# A minibinder against a Solirubrobacterales HNH endonuclease motif protein

Target sequence: MGVDSSLGRRRPPRAGSTGVERDCDRHGLTVFHLYGGRSWRCKRCVGEAVSRRHRKVKAILVAEAGGCCAVCGYDRAPRDLHFHHVDPSTKRFALTMGSGKSLAAYREEARKCVLVCANCHGEIESGLIPSPPAGAWFAGTGAAGRDS

Starting binder, 65 residues: QYLNELDDPDYREYLSIMIDMMLGRAIEVLRNGGSLAEAMAIYEEFVENLPSDYTEEQFLRELEQ

Computed backbone of the complex, before any changes:
């Protein structure tokens, strides 16, 4: 969540869009936009489809990274778990779900990262604690991790 | 541990939306006097979010419609 989201914020602007009210099977009378110059789509349906995709991808990546903060084991809210690039010079894109990458691309970038909660991320960035190595898992209970 | 994304209807819907967004941006570039090279740069931004069977040739055909 703390990664650069500017690409996602700007990426889905409507090209030449004018909103037209139409009946949506899911949302009733609502705004449709013309996407791609040829597809009228309910704006709410588009937003929901994108959000569902983001949540599914995030859940997959979090599970593959051990399901919890590698430092403290926090596992309650997935939105409070972040992929921290251990070596910033290797970053090719912000690992946010708004970056619009394939699952394969996200997996490859995630290998450069360690999963940490917001608090541990702040401690790492302030220098209070060292970053775990990329791919590290929480080891406090002998659960998952690089040893798995 | 991994789900097969190609079998997921939510992912197929997402990809359809991505194709539409890509085409819309590329068409707007051309409508505003941009070059085909600039439209191809849009395709390259999206290539990792396209179905594996969506080709550059298909993109060019759809732009010319």
């Amino acid at each position: 969540m703390g990664v650069d989201s500017s690409l996602g914020r700007r990426r889905p602007p409507r090209a030449g869009s004018t909103g037209v009210e139409r009946d949506c099977d899911r949302h009733g009378l609502t705004v449709f936009h013309l996407y791609g110059g040829r597809s009228w789509r309910c704006k709410r349906c588009v937003g929901e489809a994108v959000s569902r995709r983001h949540r599914k991808v995030k859940a997959i990546l979090v599970a593959e990274a051990g399901g919890c903060c590698a430092v403290c084991g926090y596992d309650r809210a997935p939105r409070d778990l972040h992929f921290h690039h251990v070596d910033p010079s290797t970053k090719r894109f912000a690992l946010t779900m708004g970056s619009g990458k394939s699952l394969a691309a996200y997996r490859e970038e995630a290998r450069k990262c360690v999963l940490v909660c917001a608090n541990c991320h702040g401690e790492i960035e302030s220098g209070l604690i060292p970053s775990p190595p990329a791919g590290a898992w929480f080891a406090g209970t002998g659960a998952a991790g690089r040893d798995s | 541990q991994y789900l097969n994304e190609l079998d997921d209807p939510d992912y197929r819907e997402y990809l359809s939306i991505m194709i539409d967004m890509m085409l819309g941006r590329a068409i707007e570039v051309l409508r505003n006097g941009g070059s085909l090279a600039e439209a191809m740069a849009i395709y390259e931004e999206f290539v990792e979010n396209l179905p594996s069977d969506y080709t550059e040739e298909q993109f060019l055909r759809e732009l010319e419609q």

The target is an HNH endonuclease signature motif containing protein from Solirubrobacterales, possibly just one domain of it. The site is rich in positive charge. Its helical part presents Arg52, Arg53 and Lys56 beside the nonpolar Val46, Ala49 and Val50. Its strands carry Tyr35, Arg38, Ser39 and Arg41, with a turn at Gly36 and Gly37, and a separate loop runs from Gly100 to Ser102.

The starting binder lays helix 1 across this surface. Its Glu5, Asp8, Asp10, Glu13 and Asp20 form salt bridges, while its Tyr11, Tyr14, Ile17 and Met21 supply packing. From helix 2, its Asn49 reaches the target's Gly100 loop.

All structures and effects on binding described here are computed, and none has been tested by experiment. Each variant is made from the reference, the best design up to that point, and compared with it. Replacements always refer to binder residues.

## Helix 1 along the target's strands

Ile17→Tyr ranks worse than the starting design, which stays the reference. Isoleucine in this helix 1 position rests against the target's Arg41 and Val46. Tyrosine keeps both and also reaches Cys45 and Ala49, but the binder settles in a different position. The ring may be too bulky to fit without displacing the helix, so touching more residues need not mean fitting better.

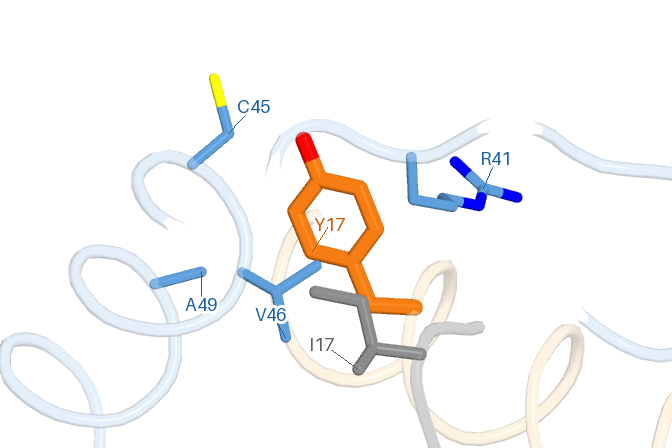
Ile17→Tyr beside the target's Arg41, Cys45, Val46 and Ala49, with the old side chain in gray, the new one in orange and target residues in blue. Each close-up shows one of several predicted models, with close polar atoms joined by dashes; a bond that most other predictions lack is treated as absent in the text.

Gly24→Asp is predicted to be helpful and is carried forward in the new reference. Glycine only grazes the target's Gly36, whereas aspartate lies against Tyr35 and forms a hydrogen bond with the Gly36 backbone. The binder's Asp20 and Leu23 also close onto Gly36, and its Pro51 meets the target's Ser102. A glycine turn leaves its backbone accessible, and a short polar side chain that bonds to it plausibly anchors this stretch of helix.

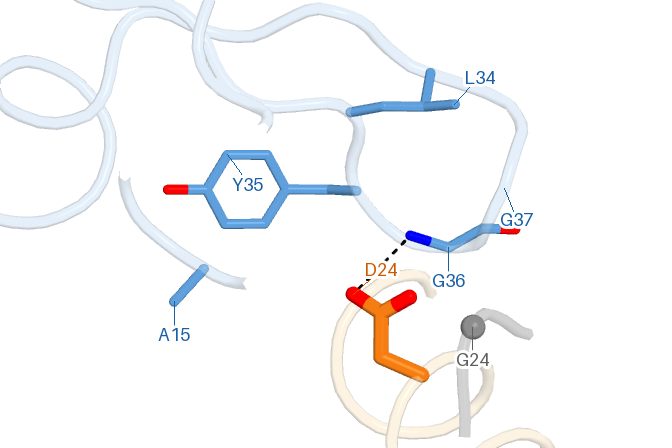
Gly24→Asp next to the target's Tyr35, Gly36 and Gly37.

With Met21→Phe the ranking is essentially unchanged, and methionine stays. In the reference it makes only light contact with the target's Tyr35 and Val46, and the phenyl ring sits more firmly against both. However, the backbone hydrogen bond between the binder's Asp20 and the target's Gly36 disappears, so the gain and the loss may cancel.

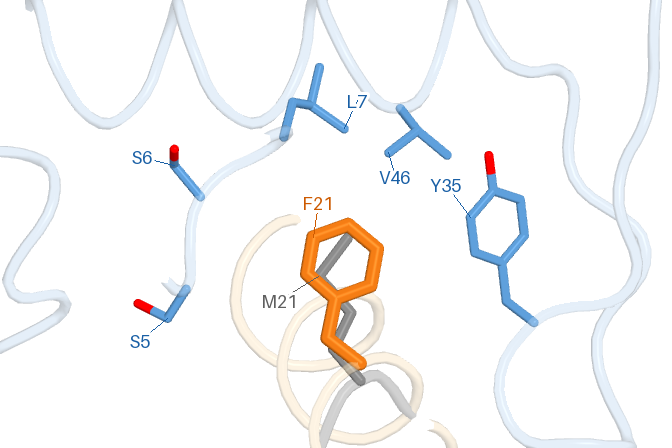
Met21→Phe near the target's Tyr35 and Val46.

Ile27→Phe, further along helix 1, is predicted to be harmless but no improvement, and is not kept. The ring turns a glancing contact with the target's Gly36 into a closer one, while a salt bridge from the binder's Glu13 is lost. Glycine offers a ring little surface to bury, which may limit any benefit.

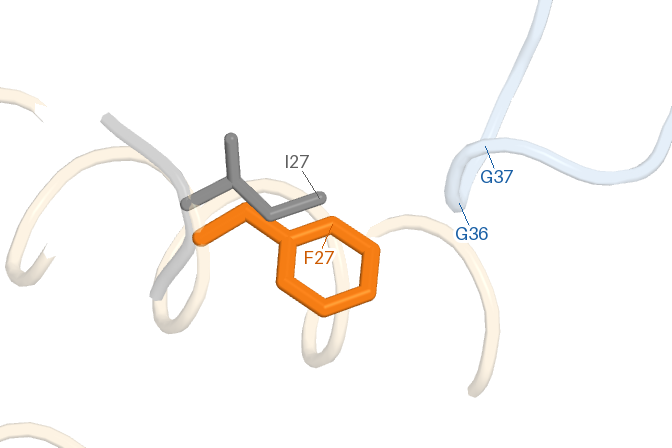
Ile27→Phe by the target's Gly36 and Gly37.

## The binder's loops

Glu5→Asp ranks level with the reference, which keeps its glutamate. Either acid in this N-terminal loop forms a salt bridge with the target's Arg53, lies against Leu103 and hydrogen bonds to the Leu103 backbone. The loop and the long arginine are probably flexible enough to absorb the loss of one methylene group.

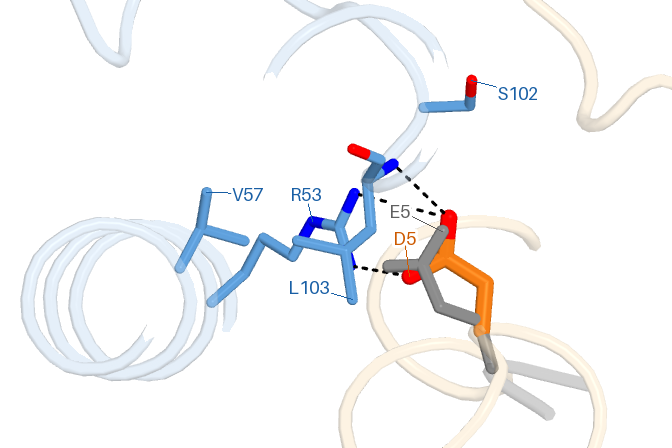
Glu5→Asp with the target's Arg53 and Leu103.

The variant with Leu50→Tyr ranks better and becomes the reference, which now carries both Asp24 and Tyr50. Leucine, in the loop after helix 2, has no consistent contact with the target. Tyrosine reaches the target's Gly100, rests on it and forms a hydrogen bond with its backbone. The likely advantage is that a longer side chain with a polar tip adds an attachment where there was none.

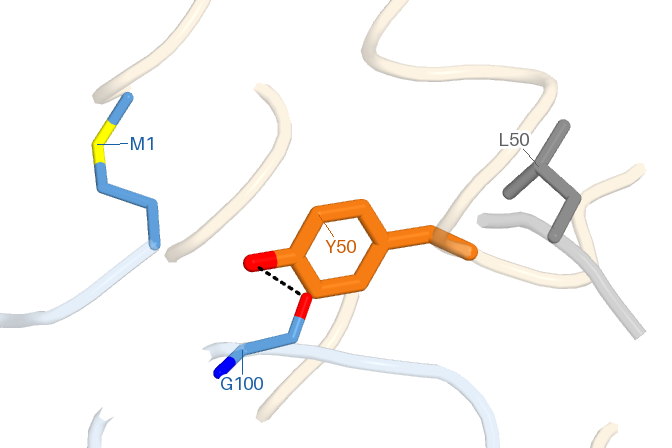
Leu50→Tyr and the target's Gly100.

## The edges of the interface

Ile27→Phe, repeated with Tyr50 in place, again ranks about the same and is set aside. Isoleucine skims the target's Gly36 and Gly37, and phenylalanine again presses on Gly36. This time the binder's Asp24 loses its contact with the target's Tyr35. In both backgrounds, a closer fit at the turn comes with a lost contact elsewhere.

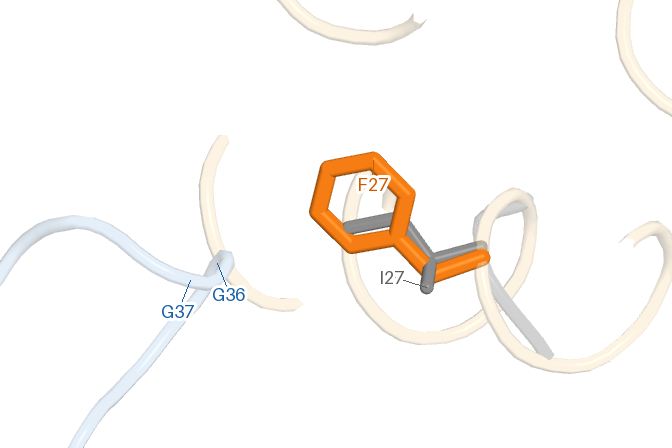
Ile27→Phe in the Tyr50 background, beside the target's Gly36 and Gly37.

Ser16→Asp is predicted to be neutral, so serine remains in this helix 1 position. The serine hydrogen bonds to the target's Arg41 through both its side chain and its backbone. Aspartate gives up these bonds and only brushes Arg38 and Arg41, forming no salt bridge. General attraction to the arginines may offset the lost bonds, but an acid placed near a base does not necessarily pair with it.

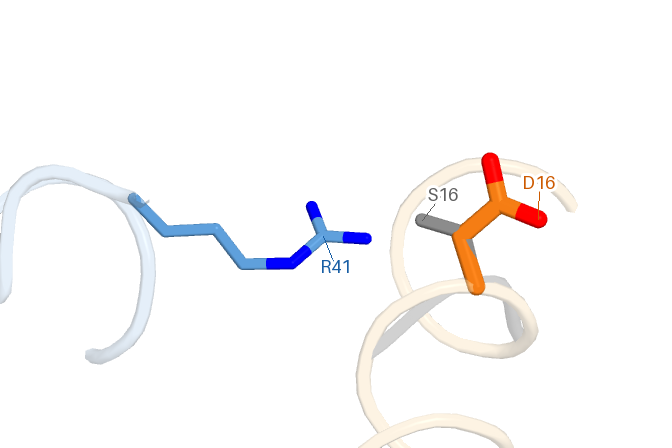
Ser16→Asp near the target's Arg41.

Reversing a charge with Arg31→Asp leaves the ranking where it was, and the replacement is dropped. The binder's Arg31, toward the end of helix 1, lies close to the target's Arg14, a potentially repulsive arrangement. Aspartate removes that pairing but makes only faint contact with the target's Arg11. These charges may be too exposed to water to matter much.

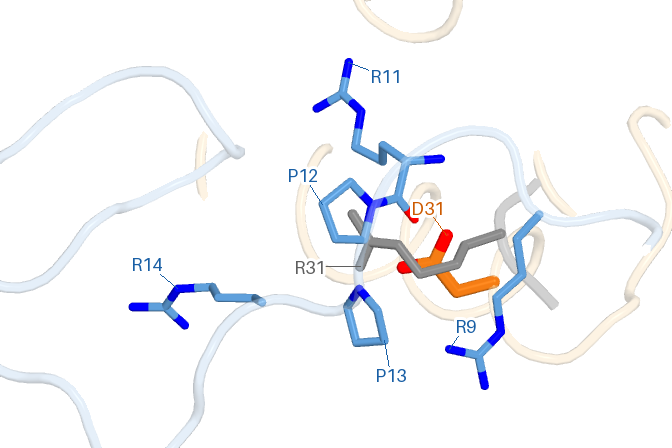
Arg31→Asp alongside the target's Arg11 and Arg14.

Pro51→Gln ranks neither better nor worse, and the reference keeps proline. That loop residue sits against the target's Ser102, which glutamine hardly reaches. The binder also moves on the target, and its Glu62 in helix 3 comes to rest against the target's Arg38. One peripheral contact appears to be traded for another.

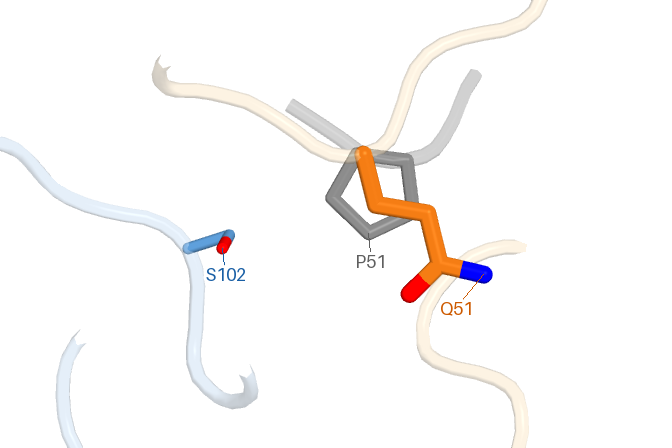
Pro51→Gln next to the target's Ser102.

Ile27→Leu is predicted to be harmless, with no gain that would carry it forward. The two isomers make the same marginal contact with the target's Gly36 and Gly37. Together with the phenylalanine variants, this suggests that the turn is indifferent to the shape of a nonpolar side chain here.

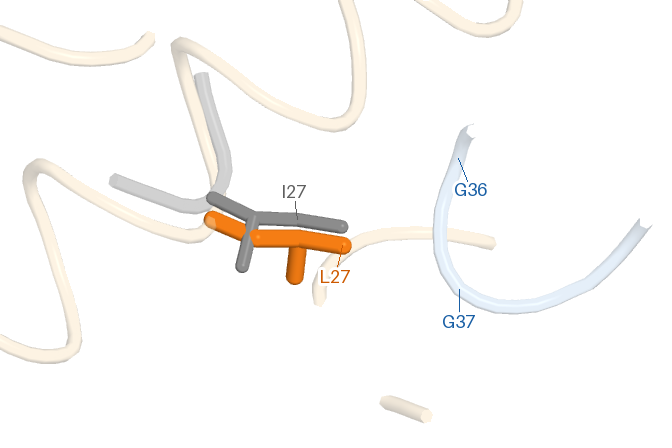
Ile27→Leu by the target's Gly36 and Gly37.

One turn back along the helix, Leu23→Asn is predicted to be harmful and is discarded. Leucine fits against the target's Gly36 and Arg38, while asparagine retains only a trace of the Gly36 contact. The binder repositions, and its Asp20 loses a salt bridge with Arg38. Leucine probably supports the arginine's long side chain and holds it within reach of Asp20, which a smaller, polar residue does less well.

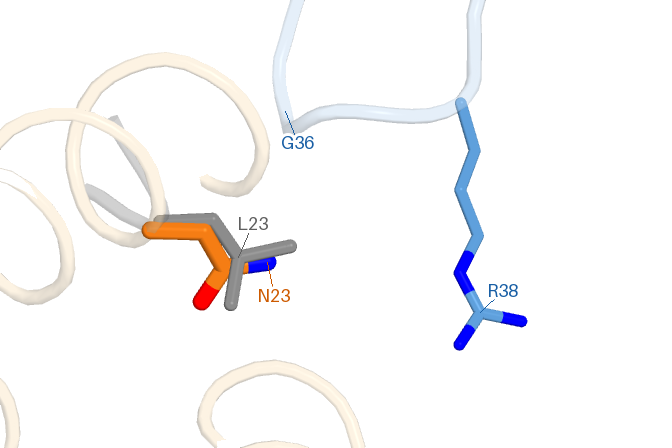
Leu23→Asn with the target's Gly36 and Arg38.

The Ile19→Tyr variant ties with the reference and is not adopted. Both side chains at this helix 1 position lie at the fringe of the target's Arg38, so the ring adds no real contact. The binder's Leu23 loses its packing with Arg38, as does its Asp10 with the target's Lys56. The contacts do not explain why these losses leave the ranking intact.

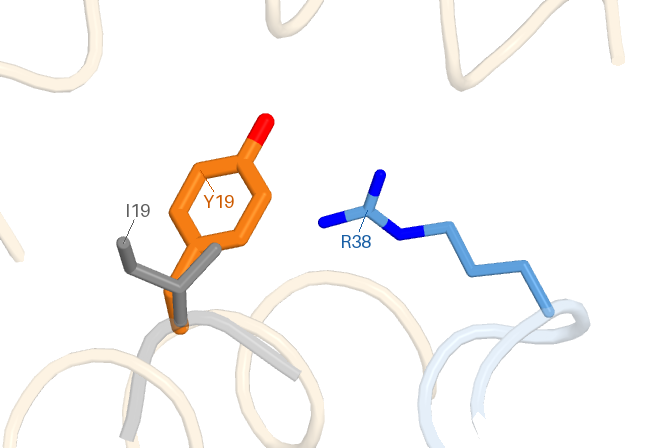
Ile19→Tyr near the target's Arg38.

Arg31→Gln makes no appreciable difference to the ranking, so arginine stays. Glutamine removes the like-charge pairing with the target's Arg14 and is left just within reach of that residue. Since neither reversing nor removing the charge helps, the apparent repulsion probably costs little.

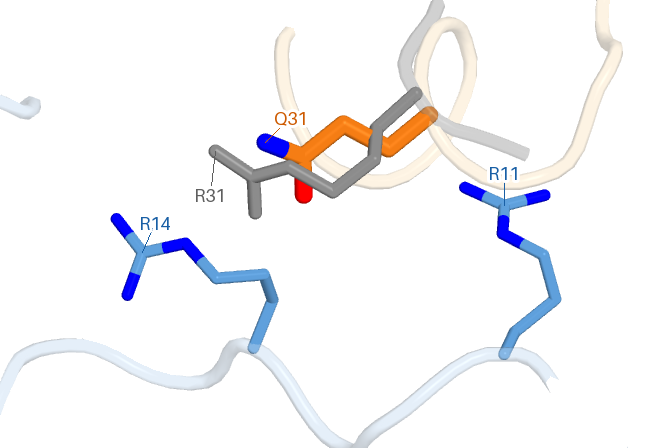
Arg31→Gln beside the target's Arg11 and Arg14.

## The target's helical face

Asp8→Val ranks far worse and is rejected. Aspartate, in the loop leading into helix 1, forms a salt bridge with the target's Lys56. Valine still lies against the lysine but cannot pair with its charge, and a new contact between the binder's Tyr2 and the target's Arg107 does not compensate. The lost salt bridge is the most likely cause. Aspartate may also help to shape the start of the helix, a role that suits valine poorly.

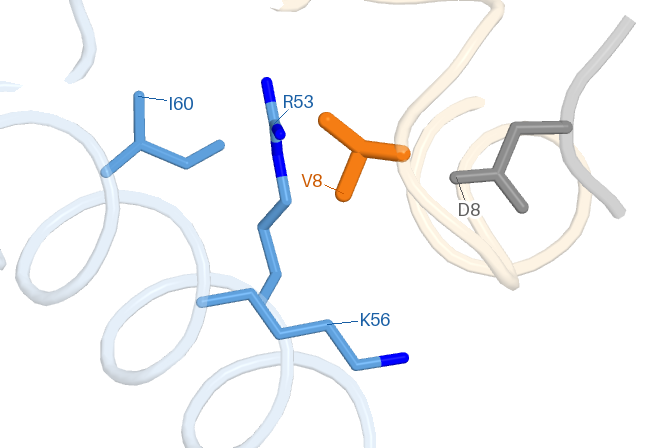
Asp8→Val with the target's Arg53, Lys56 and Ile60, the old binder being laid onto the new pose.

Tyr14→Trp is predicted to be harmful, and the reference retains tyrosine. This helix 1 residue lies across the target's Val50 and Arg53, and tryptophan keeps both contacts while extending to Gly100. The binder's Tyr50 gains contacts with the target's Lys101 and Ser102, but its Asn49 loses a backbone hydrogen bond with Ser102. The larger ring may disturb how the binder meets that loop, at a cost the extra packing does not repay.

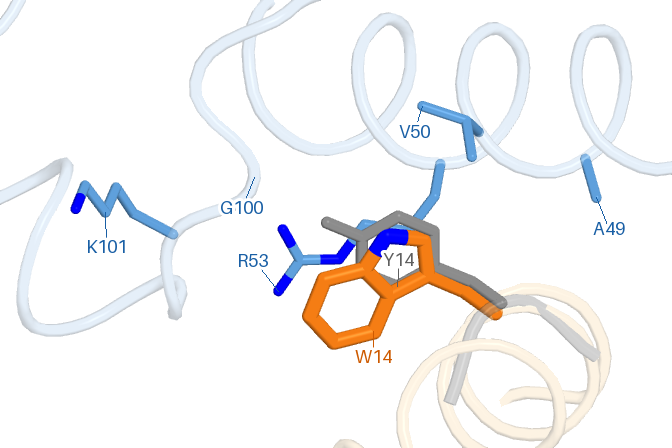
Tyr14→Trp among the target's Val50, Arg53 and Gly100.

## The resulting design

The best design overall carries Gly24→Asp/Leu50→Tyr. It ranks far better than the starting binder, and its interface is predicted with confidence.

Final binder sequence: QYLNELDDPDYREYLSIMIDMMLDRAIEVLRNGGSLAEAMAIYEEFVENYPSDYTEEQFLRELEQ

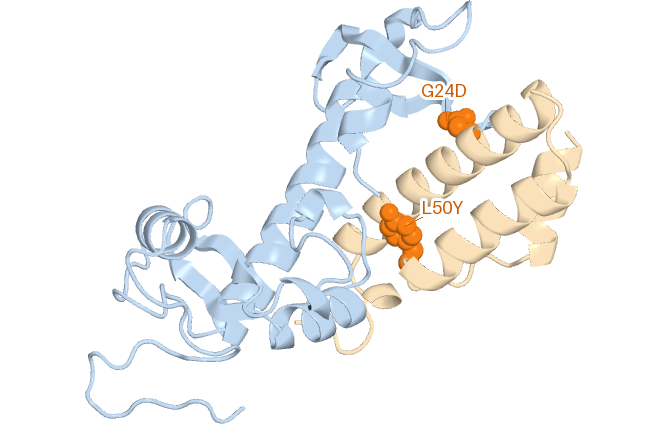
The whole final complex, with the target in pale blue, the binder in pale orange and the side chains that differ from the start as orange spheres.

## What the target wants from a binder

The predictions favor acids that pair directly with the target's basic side chains. The clearest case is the binder's Asp8 at the target's Lys56. Position 5 accepts either glutamate or aspartate opposite Arg53. The binder's Asp10 and Glu13 pair with Arg52, Asp10 also with Lys56, and its Asp20 with Arg38 and Arg41, although these three acids are never varied.

They also favor side chains that both pack and hydrogen bond at the target's glycine backbones: the binder's Asp24 at Gly36 and its Tyr50 at Gly100. Supporting these, the preferred packing residues are the binder's Tyr14 over the target's Val50 and Arg53, Ile17 against Arg41 and Val46, and Leu23 against Gly36 and Arg38.

The changes to avoid, by these predictions, are losing the acid at binder position 8, adding bulk at 14 or 17, and putting a small polar residue at 23. The replacements tried at 16, 19, 21, 27, 31 and 51 are tolerated but bring no gain, so neither extra aromatic surface nor a less positive charge is enough by itself.